Minibinder design against an Actinomycetes HIT domain-containing protein

Target sequence: MATEEVKIDTTCVFCDIIAERAPATIVRAWPETIAITPIDPVTPGHVLVIPHTHVTDVAESPEVSARTMARAAELAAEHPAVNIITSRGKPATQSVFHLHLHVVPRVPGDGLLLPWTSRP

Starting binder: QDPLSDAFFDEVVRELEEEGPDNSALAYHIAAFRKKGPKRFEERYAKLSPERQKFVDEALEINAQDAFGGWLRDSRRRRQ

In silico complex, binder last:
């Protein structure tokens, strides 16, 4: 008889993180939002700001997105330079289909490019 | 239930093979395992069949872009 003890929830990893079924480094928590360190941060202080409510992306619920942005802004205020980025859809590189905002602190020479920047 | 154990890693890889490499929840667990123990990851990875290694590679690559896609990194990577 097969054991059903361990079955990995394959629906949404951010929901699993919020429910403490998956590991994450939690930077900040609010009643409706969580901020975690991503697995492979690109700059010091890079975090993902994620609503508890499962919405797919920034467009699904403007109300949830607005709340999530407000929390991201609180974290952004801790840095003199920040990009806040969110992606909708695979062509925009979205791979976790639960809204998340990247808060990416920037410093000169960090090597990250934006659509309008060029390499030295 | 240790989500970073070797037994859990093996189960994640098995389910990844069933679900496909774009399952982001499974990919996240692989990435978390690798982050915690890079040497442990390499040892477990080396024991996987070539087919399973490809699934793991693909899953990690797909999800790496959601952490700030390749165009946001050093453009010198275009030479690789």
């Amino acid at each position: 008889m097969a054991t059903e003890e361990v079955k990995i929830d394959t629906t949404c990893v951010f929901c699993d993180i919020i429910a403490e079924r998956a590991p994450a480094t939690i930077v900040r928590a609010w009643p409706e939002t969580i901020a975690i360190t991503p697995i492979d941060p690109v700059t010091p202080g890079h975090v993902l700001v994620i609503p508890h409510t499962h919405v797919t992306d920034v467009a699904e619920s403007p109300e949830v997105s607005a709340r999530t942005m407000a929390r991201a802004a609180e974290l952004a205020a801790e840095h003199p330079a920040v990009n806040i980025i969110t992606s909708r859809g695979k062509p925009a590189t979205q791979s976790v289909f639960h809204l998340h905002l990247h808060v990416v602190p920037r410093v000169p020479g960090d090597g990250l490019l934006l659509p309008w920047t060029s390499r030295p | 239930q240790d989500p970073l154990s070797d037994a859990f890693f093996d189960e994640v890889v098995r389910e990844l093979e069933e679900e496909g490499p774009d399952n982001s929840a499974l990919a996240y667990h692989i990435a978390a395992f690798r982050k915690k123990g890079p040497k442990r990851f390499e040892e477990r990875y080396a024991k996987l069949s070539p087919e399973r290694q490809k699934f793991v590679d693909e899953a990690l690559e797909i999800n790496a872009q959601d952490a700030f896609g390749g165009w946001l990194r050093d453009s010198r990577r275009r030479r690789q």

All structures and binding effects here were inferred by computation, and none was measured.

In trial 1, the A32->V/N63->H/R73->W variant's predicted grip on the target was tighter than the starting design's. In binder helix 2, V32 rested on target P23, which the smaller alanine had only grazed. H63 kept a hydrogen bond to target S95 and added packing against it, while loop residue W73 made little contact. The closer fit at 32 and 63 may have helped, and this variant became the template for further mutation.

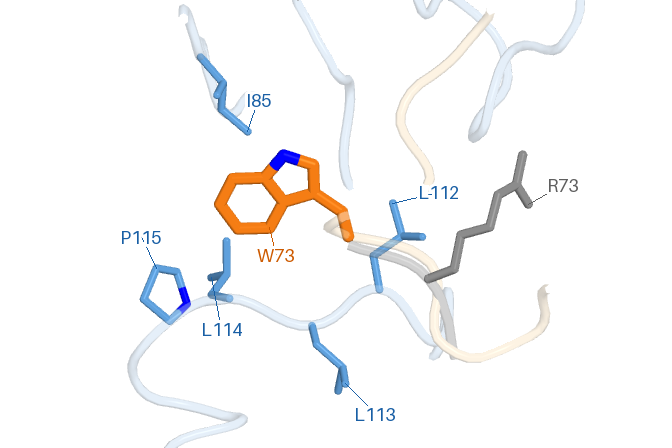
R73->W near target L112 and L114, with the old binder overlaid on the new pose (old side chain gray, new orange, target residues blue). Here and below, any dashes link polar atoms that lie close in one sampled model; the text counts only contacts that most of the models share.

Carrying N23->T/Y28->H/V32->E in trial 2, the binder was predicted to bind worse than the template, and it had no reliable pose. Y28 in helix 2 had covered target V13, I17, A22, P23 and I39 and hydrogen-bonded to the P23 backbone. A smaller ring and a charge at 32 probably suited this nonpolar patch poorly.

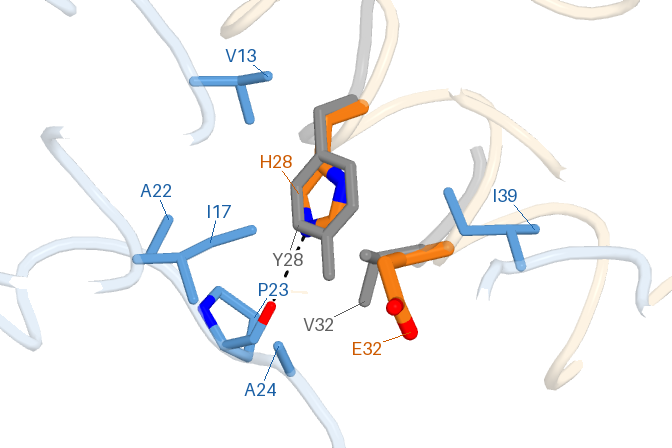
Y28->H/V32->E with target V13, I17, P23 and I39.

In trial 3, predicted binding after E18->D/E19->R/Y28->N was weaker. R19 in helix 1 gained a salt bridge to target D9 and hydrogen bonds to the backbone of I8 and T10, while position 18 stayed out of contact. N28, however, reached only target V13. Losing the tyrosine's broad coverage apparently outweighed the new polar bonds.

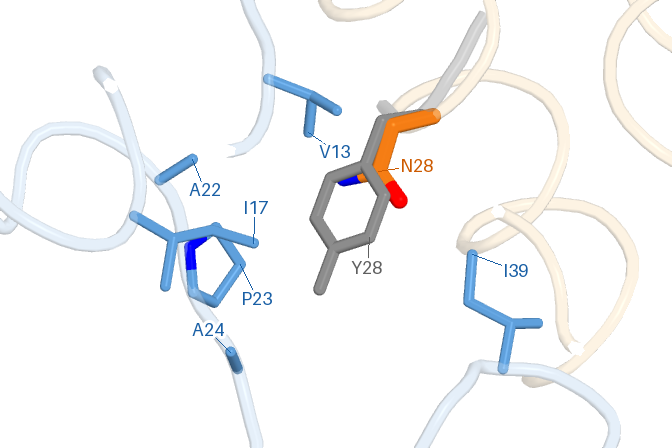
Y28->N with target V13, I17, P23 and I39.

With S24->W/Y28->I in trial 4, the complex was expected to form far less readily, and the binder could not be placed with confidence. S24 in helix 2 had sat against target V13 and bonded to its backbone. Tryptophan may have been too bulky there, and isoleucine lacked the tyrosine's reach and hydroxyl.

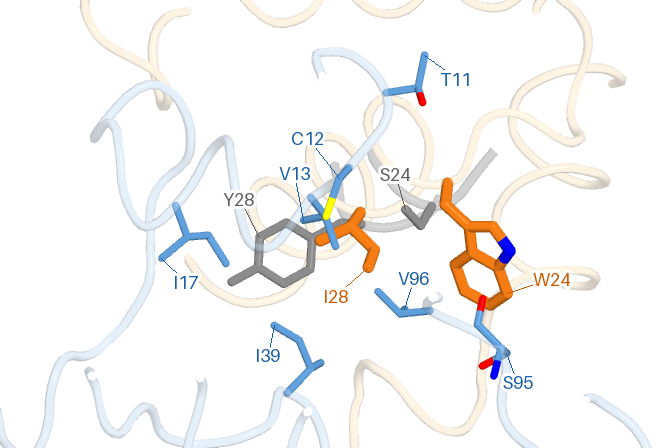
S24->W/Y28->I with target V13, I17, I39 and V96.

The call for E19->I/D74->L in trial 5 was that predicted binding stayed about flat. I19 settled against target T10 and loop residue L74 against target V42, while binder K35 slipped off target I39. The added hydrophobic contacts brought no evident net benefit, and the template was kept.

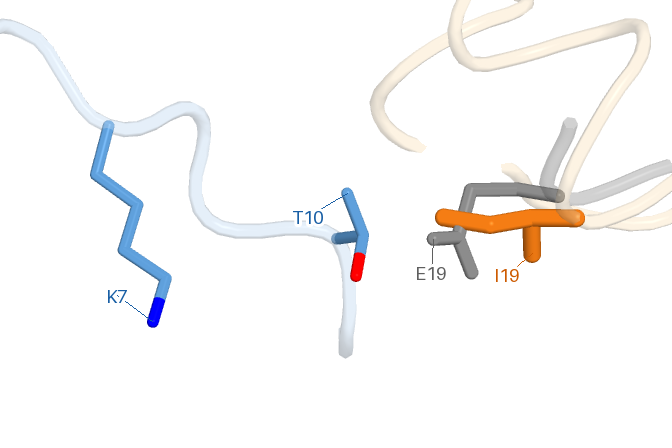
E19->I beside target K7 and T10.

Had trial 6's R14->P/E19->M/Y28->D been adopted, the target would have been held far more weakly, according to the prediction. No dependable pose emerged. Binder R14 and E19 had offered little contact, but proline could have disrupted helix 1, and aspartate put a charge where Y28 had met nonpolar side chains.

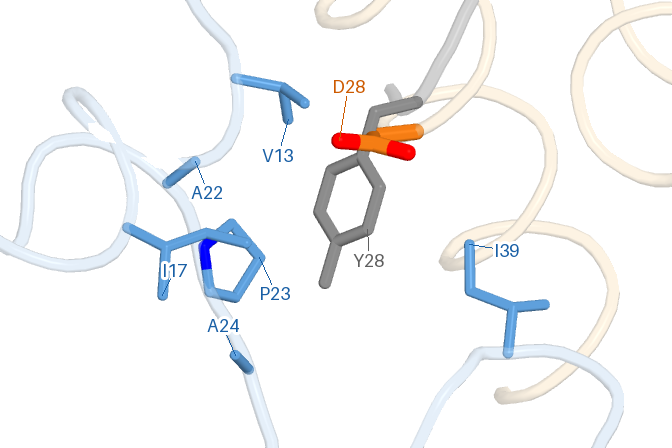
Y28->D near target V13, I17 and I39, with the variant overlaid on the earlier pose.

In trial 7, the V32->P/W71->L variant's modelled grip was far looser than the template's, and its placement was uncertain. V32 had leaned on target P23, whereas loop residue W71 had only brushed target T93. Proline, lacking a backbone NH, may have distorted helix 2, though the two mutations' effects could not be separated.

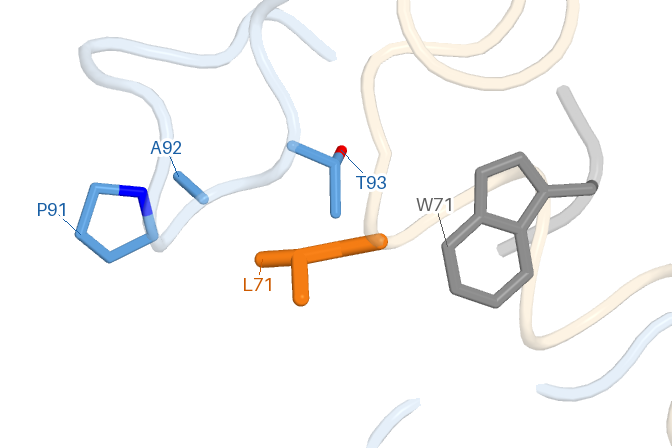
W71->L near target P91, A92 and T93, with the variant overlaid on the earlier pose.

Carrying A67->I/L72->F in trial 8, the binder was computed to bind better than the template. In helix 4, A67 had touched only target V96, while I67 also reached F14 and H100. Neighboring binder D66 gained a hydrogen bond to the target V96 backbone, and position 72 had no stable contact before or after. Fuller nonpolar packing at 67 was the likelier cause, and both mutations were carried forward.

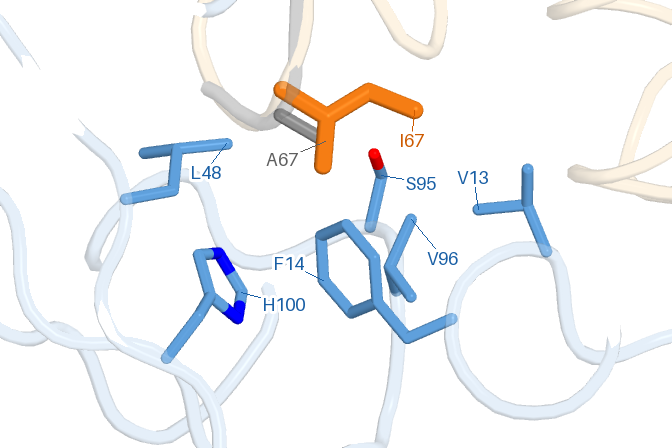
A67->I with target F14, V96 and H100.

In trial 9, predicted binding after E15->D/N23->S/S75->I was much weaker. In the binder's loops, S23 lost the asparagine's packing on target T11, and I75 lost the serine's contact with target L113 and its hydrogen bond to the G111 backbone. D15 gave up a faint contact with target I8. These losses, along with binder I67 leaving target F14, plausibly added up.

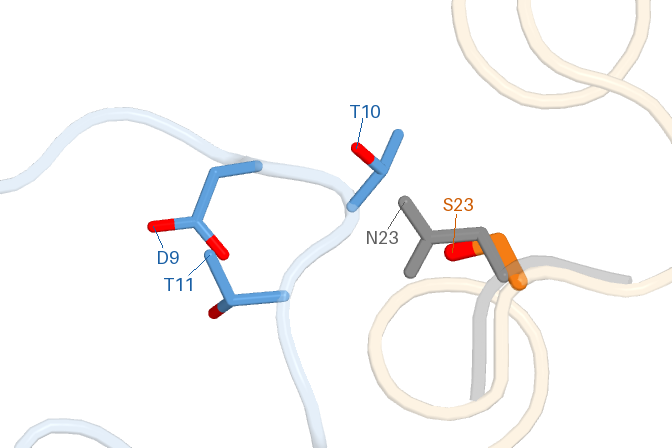
N23->S with target D9, T10 and T11.

With F68->K/D74->Q in trial 10, the complex was expected to form less readily. F68 in helix 4 had lain against target I39 and made backbone hydrogen bonds with I39 and D40. K68 kept only to D40, and Q74 lost the aspartate's contact with target L112. Lysine was probably a poor partner for the hydrophobic I39.

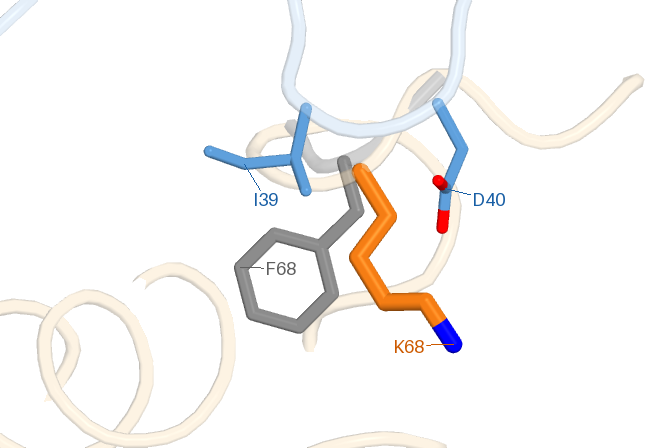
F68->K with target I39 and D40.

For F8->S/K35->N/D66->F in trial 11, predicted binding was sharply down, with no trustworthy pose. F8 had packed against target I8, and K35 had covered target I39 while forming a salt bridge with D40. D66 in helix 4 had hydrogen-bonded to target H100 and the backbone of S95 and V96, which a phenylalanine side chain cannot do. Any of these losses could have mattered.

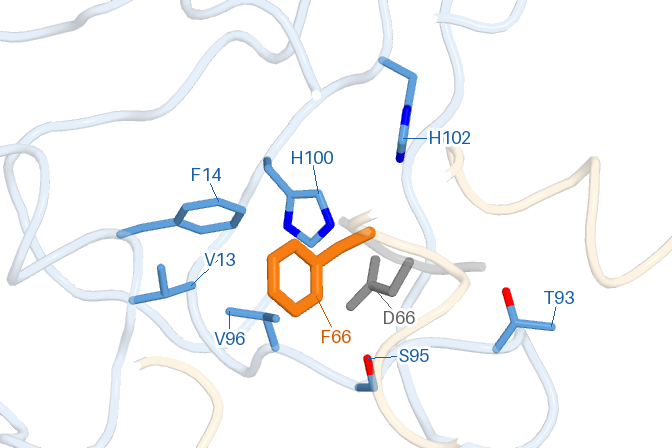
D66->F with target S95, V96, H100 and H102.

With D22->E/A25->V/F68->L adopted in trial 12, the target was predicted to be held more tightly. The longer E22 reached from its loop to form a salt bridge with target K90. V25 in helix 2 fitted along target T11, C12 and V13, where alanine had met T10 and V13, and L68 preserved the packing on target I39. Charge pairing and a snugger fit may both have contributed, and this became the template.

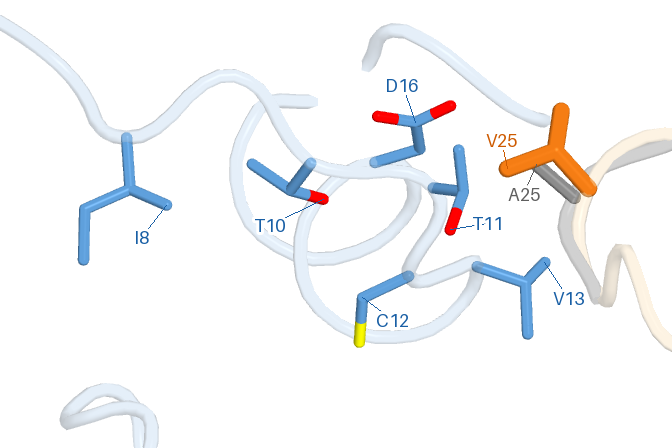
A25->V with target T10, T11, C12 and V13.

In trial 13, the S24->P/K35->S/W71->P variant's computed grip was looser than the template's. P24 lost the hydrogen bond to the target V13 backbone, and S35 lost the salt bridge to target D40 and most contact with I39. W71, which in this template lay on target strand residues I85 and V104, gave way to a proline touching V42 instead. Each loss was a plausible cause.

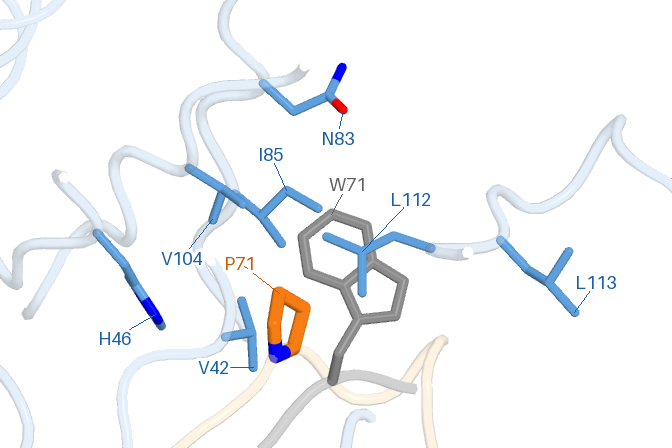
W71->P with target V42, I85 and V104.

Carrying P3->W/S24->N in trial 14, the binder was predicted to bind better than the template. Near the binder's N-terminus, W3 spread over target R21, A22 and P23, where proline had made no lasting contact. N24 kept the hydrogen bond to the target V13 backbone and extended its packing to V96. Both seemed to add contact without sacrificing any, and both entered the template.

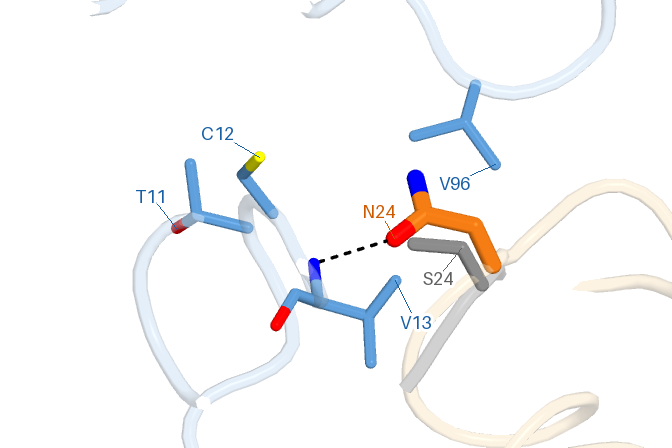
S24->N with target C12, V13 and V96.

In trial 15, modelled binding after Q1->R/V25->Y/L68->I was much weaker. Y25 traded the valine's contacts with target D9 and C12 for I8 and D16. I68 made backbone hydrogen bonds but no longer packed on target I39, and position 1 remained out of contact. Binder V32 and W71 also lost packing partners, suggesting that the bulky tyrosine or the branched isoleucine had shifted the interface.

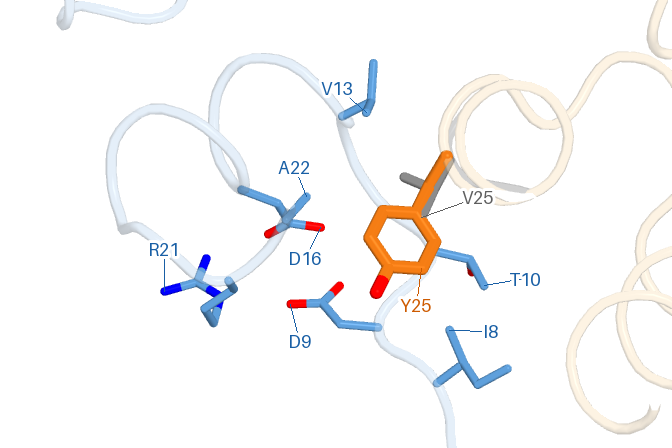
V25->Y with target I8, T10, V13 and D16.

With Y28->F/D66->G/F72->Y in trial 16, the complex was expected to form far less readily. F28 retained the tyrosine's packing but, lacking a hydroxyl, lost the bond to the target P23 backbone. G66 gave up the aspartate's hydrogen bonds to target S95, V96 and H100, and Y72 came off target T93. The result suggested that nonpolar coverage could not make up for these polar anchors.

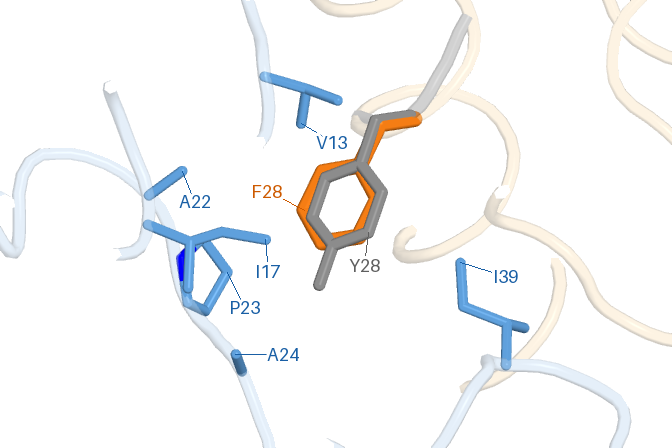
Y28->F with target V13, I17, P23 and I39.

The call for H29->K/K35->R/Q65->N in trial 17 was essentially no change in predicted binding. R35 reproduced the lysine's contacts with target I39 and D40, and N65 kept the hydrogen bond to target T93. K29 lost contact with target A22, and binder Y28 and V32 lost packing on P23, perhaps offset by a new salt bridge from binder R34 to target D40. The template stayed.

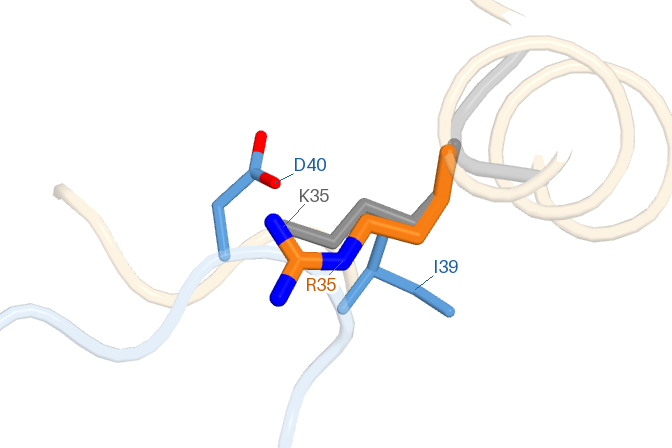
K35->R with target I39 and D40.

Had trial 18's E15->K/I67->L/L68->Y been adopted, the predicted hold on the target would have been weaker. K15 packed on target I8 as glutamate had. L67 kept its backbone bond to target I39 but lost V96, and Y68 lost both the packing on I39 and the backbone bond to D40. Side-chain shape in helix 4 appeared to matter as well as hydrophobicity.

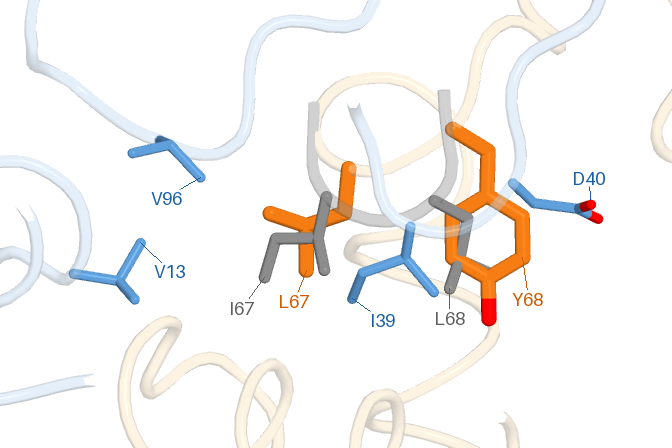
I67->L/L68->Y with target V13, I39, D40 and V96.

The best design overall came from trial 14. It had a confidently modelled interface and was predicted to bind far better than the starting design.

Final binder: QDWLSDAFFDEVVRELEEEGPENNVLAYHIAVFRKKGPKRFEERYAKLSPERQKFVDEALEIHAQDILGGWFWDSRRRRQ

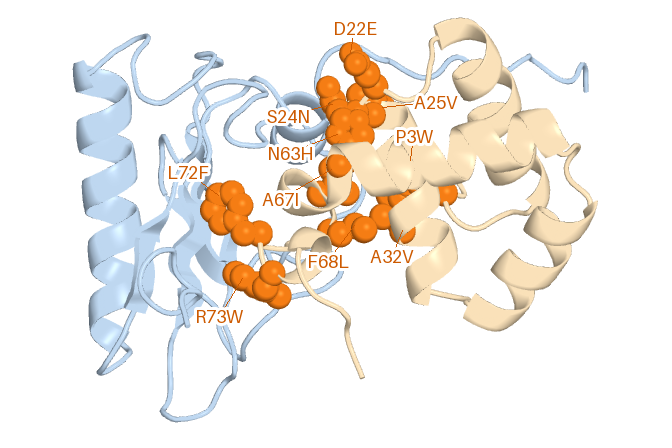
The final complex, with the target pale blue, the binder pale orange and side chains that differ from the start as orange spheres.

The predictions favored a binder that combined close nonpolar packing with hydrogen bonds to the target's backbone, although no mutation was tested alone. Binder Y28 did both, spanning target V13, I17, P23 and I39 while bonding to P23. Binder D66 supplied a compact acidic group for target S95, V96 and H100. Every variant that replaced either residue fared worse.

Around these anchors, the favored designs had a small polar residue at binder position 24, valines at 25 and 32, isoleucine at 67 against target V96, and leucine at 68 against target I39. Tryptophans at 3 and 71 covered target R21 to P23 and the I85/V104 surface, and H63 bonded to target S95. Charges were best placed opposite a partner, with E22 facing target K90 and lysine or arginine at 35 facing target D40.

The predictions argued against prolines in the binder's helices, bulky rings at 24 or 25, charged residues at 28, 32 or 68, and giving up an established hydrogen bond for a nonpolar side chain.